Engineer: The target is a transcriptional repressor from an Oscillospiraceae bacterium, or possibly one domain of it, and the binder is a 93-residue minibinder.

Target sequence: MPVYMTKQRRLLMDFFEDHPDRLFSAVEIAENLSRANISISAVYRNLNAFLEKGLIDCVTKDGVREKYYRFLLSEECRSSIHLTCTCCNRSFHLDADKTDSIVRGALKNSGFSIDTSKSVLYGRCEKCK

Starting binder: DDDELELFAFVFIRLKDGGYIRVRGYNKSGESKAEVKVKTKEALSEPVKKAIDALANAMKEKKSKEDLKKLAADLVKALEADGLPSDFALFRN

Folding the sequences together gives this model.
């Protein structure tokens, strides 16, 4: 199905492009776009359209039912395990060799295949520890 | 004027300075268009500019995902030669 880029969807995509490594809840997105008069319900509809086409991804935080959304950037970013700071909510990703080490270890030692694109580790970043 | 554009292709390249290069391919009224946006403090070399133009032209011509992937890789290679290594995200409807 086509993705029609209404003014609201262009603004939403521009927002994600300007914050390519960040996770956002729908409420946070609506707050950032409030000056453009985009309601929370419109944000959800536009997010769903982008999810359906694979322009963004959706993850859940441990212990929280609220969904968070991120821009799908590079093949490296998609294949990396993400780190989320529980204090400032910034997202980082492990470099490829560190990700490979964790993935290989889980497979070799436990027979577990980690889905890296959906995996998030939670902790404190250097600025928040 | 029609407010709706059909997005059929998208290439996004993150730069190490926190900036980006992105090219969007749109359909509007049966015509294919490309939209380029560059956000960076870096001066882009002529090989990089030519690679961006090649990618935008390929979107105007509705080239395949495989063709866009090759051109995006060529752009990344040109950026690497300038000391701006990156990778890309690609969408093709």
């Amino acid at each position: 199905m086509p993705v029609y880029m209404t003014k609201q969807r262009r603004l939403l995509m521009d927002f994600f492009e300007d914050h390519p490594d960040r996770l956002f809840s729908a409420v946070e997105i609506a707050e950032n776009l409030s000056r453009a008069n985009i309601s929370i319900s419109a944000v959800y509809r536009n997010l769903n359209a982008f999810l359906e086409k694979g322009l963004i991804d959706c993850v859940t935080k441990d212990g929280v039912r609220e969904k968070y959304y991120r821009f799908l950037l590079s093949e490296e970013c998609r294949s990396s395990i993400h780190l989320t700071c529980t204090c400032c909510n910034r997202s980082f990703h492990l470099d490829a060799d560190k990700t490979d080490s964790i993935v290989r270890g889980a497979l070799k030692n436990s027979g577990f295949s980690i889905d890296t694109s959906k995996s998030v580790l939670y902790g404190r970043c250097e600025k928040c520890k | 004027d029609d407010d709706e554009l059909e997005l059929f292709a998208f290439v996004f390249i993150r730069l190490k300075d926190g900036g980006y290069i992105r090219v969007r391919g749109y359909n509007k009224s049966g015509e294919s268009k490309a939209e380029v946006k560059v956000k960076t403090k870096e001066a882009l070399s002529e090989p990089v500019k030519k690679a961006i133009d090649a990618l935008a032209n390929a979107m105007k011509e509705k080239k395949s995902k495989e063709d866009l992937k090759k051109l995006a890789a060529d752009l990344v290679k040109a950026l690497e030669a300038d000391g701006l290594p990156s990778d890309f995200a690609l969408f093709r409807n």

What does the site look like?

Analyst: The target presents its N-terminal stretch, a helix carrying M13 and the acidic D14, E17 and D18, a loop with P20 and D21, and a largely hydrophobic patch around L55, F71 and L73. The binder meets these mostly through its strands. All structures here are computed, so every effect on binding is a prediction rather than a measurement.

Engineer: Taking the starting binder as the parent, what does L7I+L90I do?

Analyst: It ranks far worse. Binder L7 hydrogen-bonds backbone to backbone with target V3 and nestles against target M5, M13 and L55. Isoleucine only grazes target M13 and E17, and the binder repositions, with I90 meeting target P20 and L73. Branching near the backbone may fit poorly at position 7, though either edit could be responsible.

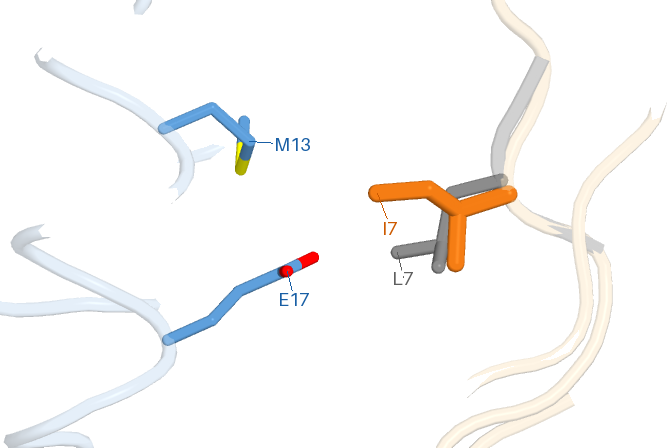
L7I near target M13 and E17, with the old binder laid onto the new pose, the old side chain gray, the new one orange and target residues blue. Here and below, any dashes link polar atoms that lie close in one sampled model; a bond that most other predictions lack is treated as absent in the text.

Engineer: What about F12Y+R22E?

Analyst: Predicted affinity is about the same, so the parent stays. Binder Y12 hydrogen-bonds to the backbone of target E17 but leaves target F71 and L73. E22 replaces salt bridges to target D14 and E17 with a like-charge approach to E17. The binder settles differently, and its K37 reaches target D14, which may compensate.

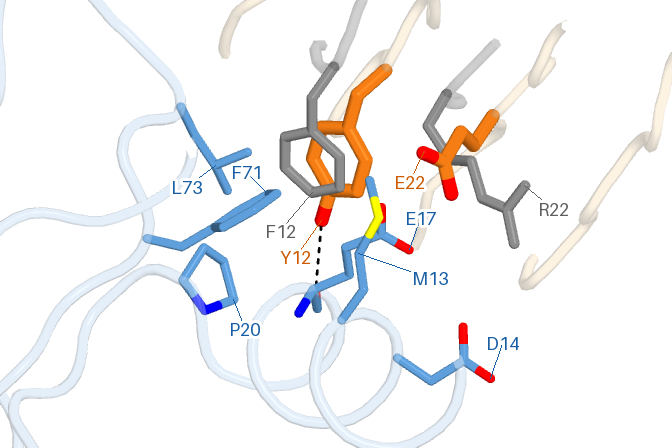
F12Y+R22E with target M13, D14, E17, P20, F71 and L73.

Engineer: How does D3T+L5Y+F88A compare?

Analyst: It ranks level with the parent and is not kept. Binder position 5 holds target M5 through a backbone hydrogen bond, which tyrosine preserves. Binder D3 and F88 only skim the target, so there is probably little to lose.

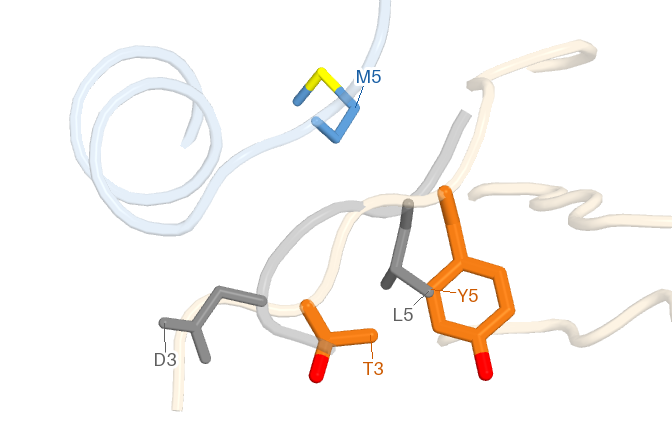
L5Y and D3T with target M5.

Engineer: And L5I+F10L+N93Q?

Analyst: This mutant ranks better and becomes the parent. Binder I5 keeps the backbone bond and adds side-chain contact with target M5. F10 lies against target M13, E17 and F71, whereas the smaller leucine keeps only F71. Q93, like the asparagine, stays peripheral. Binder L7 trades packing with target M13 for V3, perhaps a snugger fit, but no single edit can take the credit.

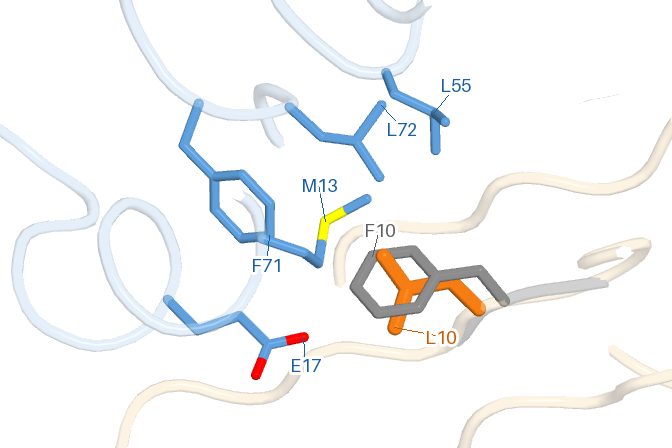
F10L with target M13, E17, L55, F71 and L72.

Engineer: What happens with R22Y+Y26F?

Analyst: It underperforms badly in silico, with no reliable placement on the target. Tyrosine lacks the charge that pairs binder R22 with target D14 and E17. Yet the R22E mutant holds its rank, so charge alone is an incomplete explanation. Ring bulk may matter, or the missing hydroxyl of binder Y26, although that residue has no consistent target contact in this parent.

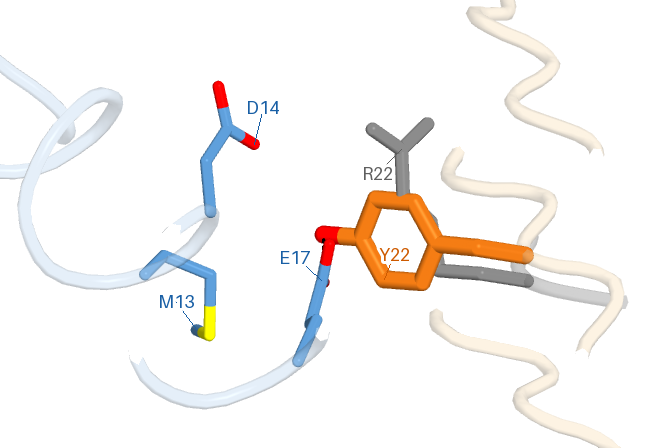
R22Y with target M13, D14 and E17.

Engineer: What does R24M+F91S give?

Analyst: The modelled interaction gets much weaker. Binder R24 forms salt bridges with target D14 and E17, while F91 rests on target K53 and L55. Neither replacement keeps a lasting contact, and the binder moves. Losing both a charged and a hydrophobic anchor plausibly explains the drop.

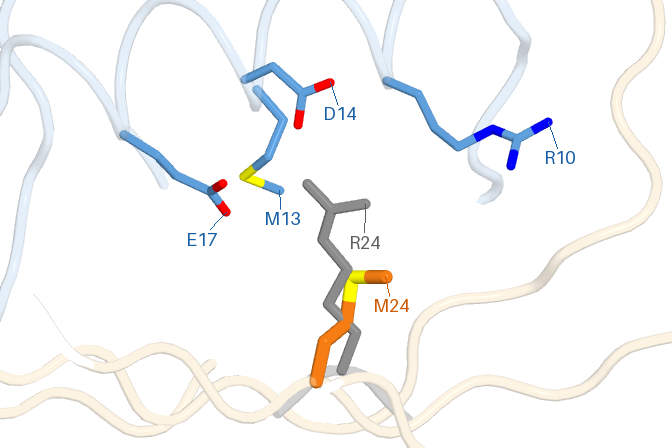
R24M with target R10, M13, D14 and E17.

Engineer: And F91L+Q93S?

Analyst: It is predicted to bind more weakly. Binder L91 fails to hold target K53 and L55 as the ring does, and S93 only brushes target M1. The binder shifts, pulling its L7 off target V3 and L55. Since Q93 is peripheral, I suspect that leucine lacks the reach and flat face needed at 91.

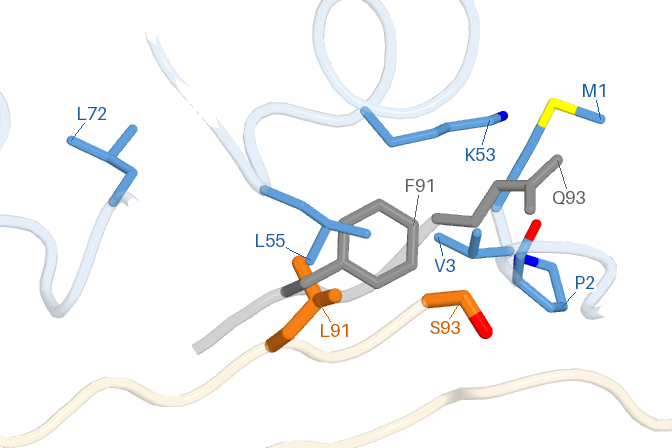
F91L+Q93S with target M1, P2, V3, K53, L55 and L72.

Engineer: Where does D3L+R22H land?

Analyst: It ranks far worse, and its docking is uncertain. Binder D3 has no regular target partner, which points toward position 22. Histidine is shorter than arginine and mostly neutral, so it is unlikely to preserve the bridges to target D14 and E17. As with tyrosine, a ring may also fit poorly.

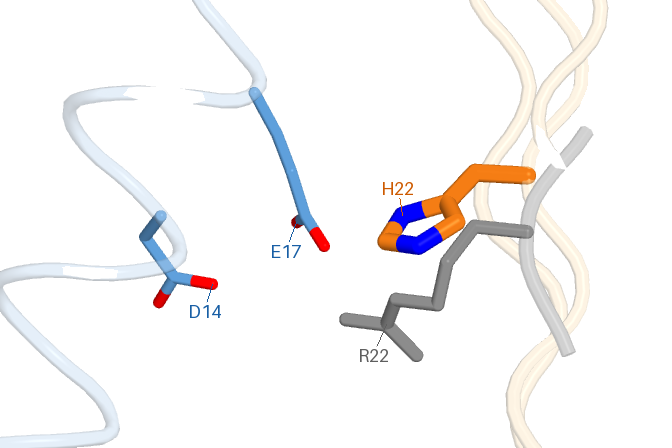
R22H with target D14 and E17.

Engineer: What about F12H+Y26F+A89V?

Analyst: Predicted affinity is much lower, and no dependable complex emerges. In the parent, binder F12 sits against target E17, P20 and F71, and A89 against target L72. Histidine makes the first contact more polar, valine could crowd the second, and Y26 again loses its hydroxyl. The effects cannot be separated here.

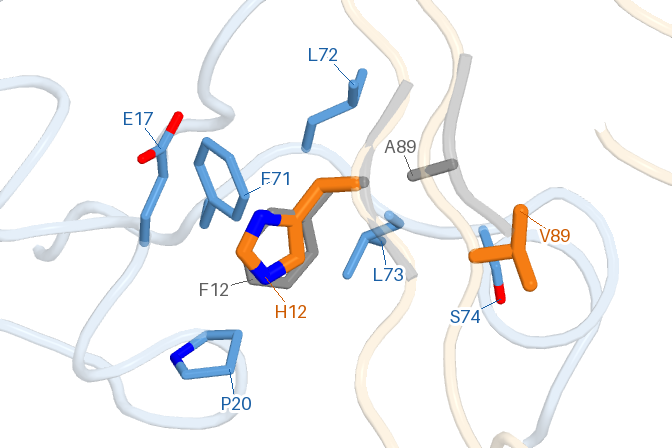
F12H and A89V with target E17, P20, F71, L72, L73 and S74, the mutant laid onto the parent's pose.

Engineer: How does D3A+F12V+A89T fare?

Analyst: The mutant falls far below the parent in silico. Binder V12 only grazes target E17, giving up the ring's contacts with target P20 and F71, while T89 loses target L72. The binder reorients, and A3 merely skims target M5 and R10. Valine may be too short at 12, or threonine too bulky at 89.

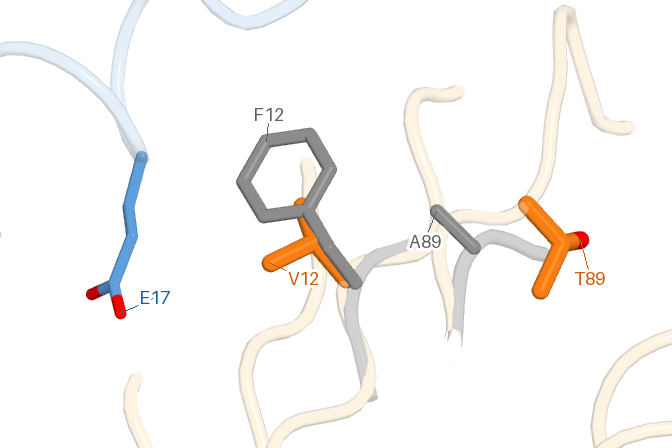
F12V and A89T with target E17, the old binder laid onto the new pose.

Engineer: And L7W+F91M?

Analyst: Binding is predicted to be much weaker. Binder W7 hydrogen-bonds to target E17 in a rearranged complex, abandoning the backbone pairing with target V3. M91 leaves target K53 and L55, and binder I5 loses its bond to target M5. Tryptophan may be too large for leucine's place, though the ring at 91 is gone too.

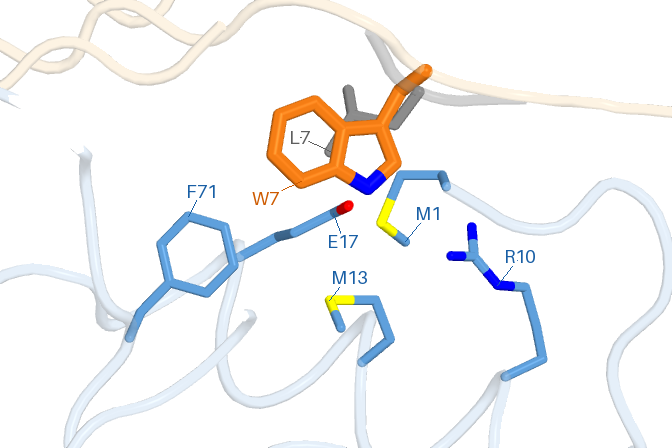
L7W with target M1, R10, M13, E17 and F71, the old binder laid onto the new pose.

Engineer: What comes of R14M+Y26G+K39A?

Analyst: It ranks far worse, without a trustworthy binding mode. Binder R14 hydrogen-bonds to the backbone of target P20 and pairs with target D21, while K39 pairs with target D18. Both positive charges disappear from an acidic surface. Glycine at 26 could also loosen the binder's strand.

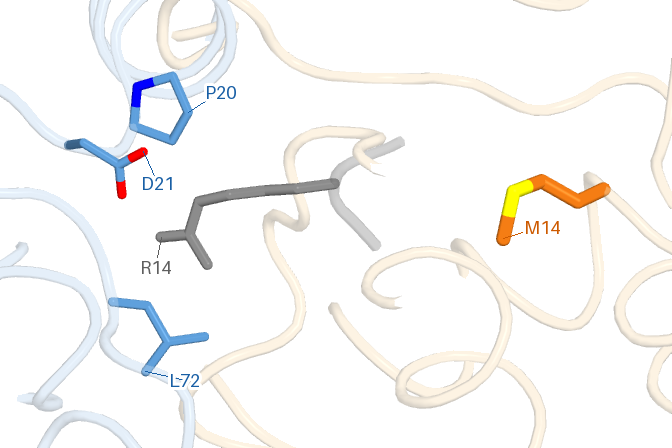
R14M with target P20, D21 and L72, the mutant laid onto the parent's pose.

Engineer: What about R14Q+R24T?

Analyst: The modelled interaction is far weaker, and the binder's position is unresolved. Glutamine and threonine can hydrogen-bond, but cannot replace the salt bridges from binder R14 to target D21 and from R24 to target D14 and E17. Polarity alone seems insufficient in at least one of these places.

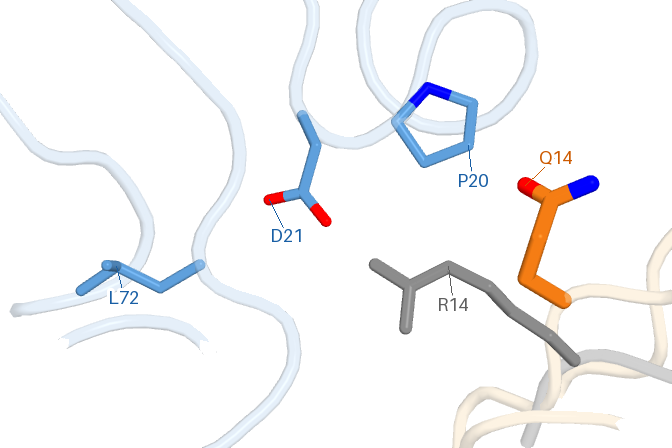
R14Q with target P20, D21 and L72.

Engineer: And L10F+F12Q+F91Y?

Analyst: It underperforms by a wide margin, with no convincing docking. Binder F10 restores the starting residue, which docks well in that setting, so suspicion falls on the others. Q12 removes the ring beside target P20 and F71, and Y91 adds a hydroxyl that may not suit the spot by target K53 and L55.

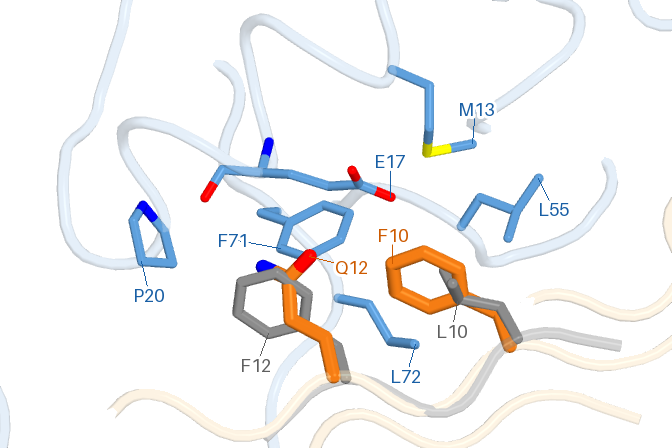
L10F and F12Q with target M13, E17, P20, L55, F71 and L72, the mutant laid onto the parent's pose.

Engineer: What does I5L+F12H do?

Analyst: It outperforms the parent in silico and replaces it. Binder H12 keeps a ring against target E17, P20 and F71 and adds a hydrogen bond to the E17 backbone. L5 retains the backbone bond to target M5 but sheds the side-chain contact. Histidine is the likelier contributor, though it is not isolated. The failure of F12H+Y26F+A89V now seems more likely due to its other edits.

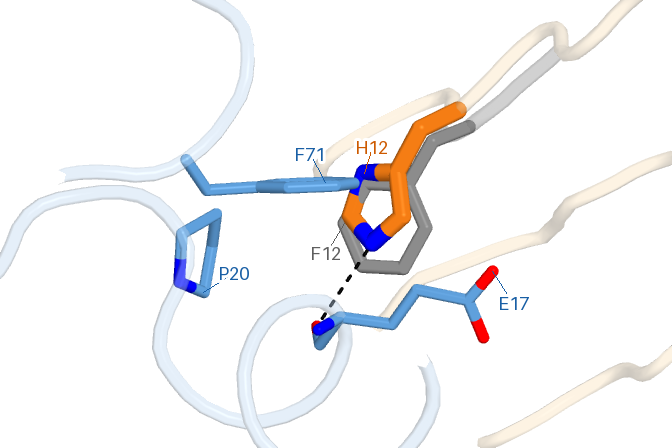
F12H with target E17, P20 and F71.

Engineer: How about D3L+F8T+R22Y?

Analyst: Predicted affinity is far lower, and the placement cannot be trusted. Binder D3 only brushes target Y4. F8 has no persistent target contact, though it could support the fold. Y22 again removes the bridges to target D14 and E17, this time with binder Y26 intact, which strengthens the case against a ring at 22.

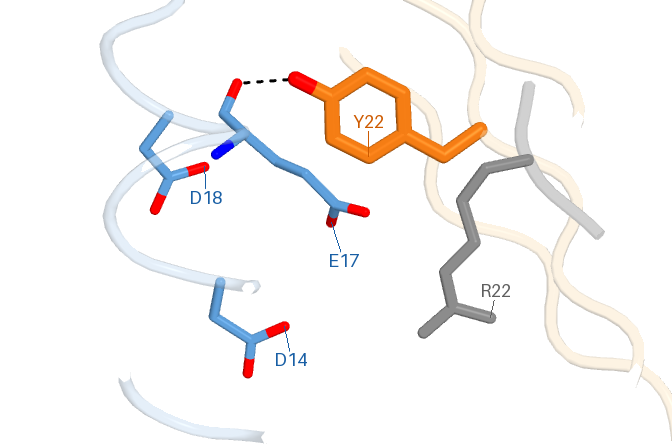
R22Y with target D14, E17 and D18.

Engineer: And D3N+E4D+K37E?

Analyst: It ranks far worse. Binder positions 3 and 4 stay in glancing contact with target Y4. K37 is only loosely near target D18, but glutamate puts negative charge by that acidic helix. Binder Y20 loses its hydrogen bond to target D18, and H12 leaves target P20. Repulsion is plausible, although the edited residues' own contacts hardly explain so large a drop.

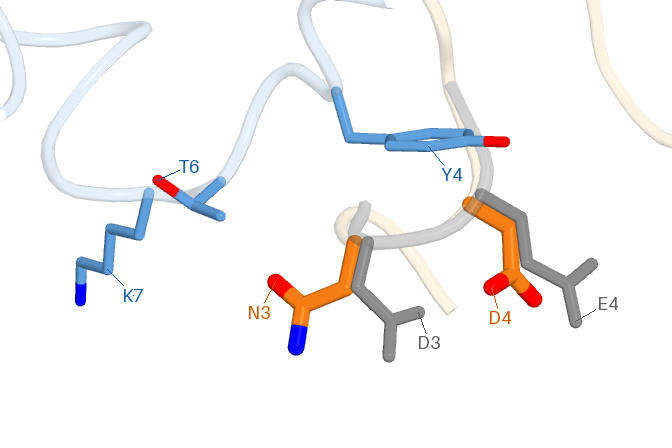
D3N and E4D with target Y4, T6 and K7.

Engineer: What about H12F+E35V+Q93N?

Analyst: The modelled interaction is essentially unchanged, so the parent stays. Binder F12 keeps the ring contacts but loses the hydrogen bond to target E17, and V35 gives up a salt bridge to target R10. N93 gains a hydrogen bond to target K53, possibly offsetting those losses.

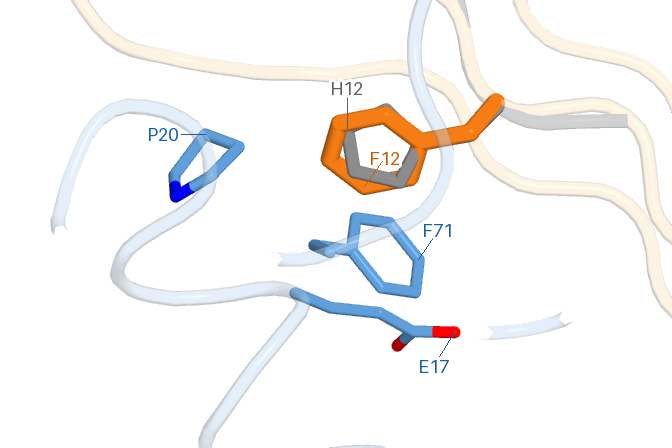
H12F with target E17, P20 and F71.

Engineer: Which design ranks best overall?

Analyst: The I5L+F12H mutant, which ranks better than the start and has a confidently predicted interface. With position 5 back to leucine, its net edits are F10L+F12H+N93Q.

Final binder: DDDELELFALVHIRLKDGGYIRVRGYNKSGESKAEVKVKTKEALSEPVKKAIDALANAMKEKKSKEDLKKLAADLVKALEADGLPSDFALFRQ

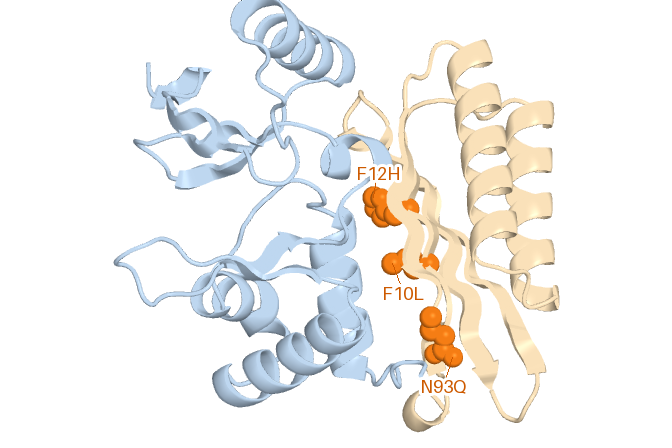
The final complex, with the target pale blue, the binder pale orange and side chains that differ from the start as orange spheres.

Engineer: What does this target want from a binder?

Analyst: The predictions favor backbone pairing with the target's N-terminal stretch through binder positions 5 and 7. Position 5 accepts several side chains, while 7 does best as leucine. They also favor leucine at binder 10 against target F71, a ring such as histidine or phenylalanine at 12, a small alanine at 89, and phenylalanine at 91 against target K53 and L55.

The target's acidic D14, E17, D18 and D21 are best met by binder R14, R22, R24 and K39, with Y20 hydrogen-bonding to target D18, although the R22E mutant shows some room for compensation. Binder Y26 is worth keeping: it meets target M5 and R10 in the final model, and every mutant changing it ranks far worse.

Since the edits come in groups, these preferences are inferences. The predictions argue against resizing or reshaping binder L7 and F91, removing the ring at 12, putting a ring at 22, enlarging 89, introducing an acid at 37, or stripping away the positive charges that face the target's acidic surface.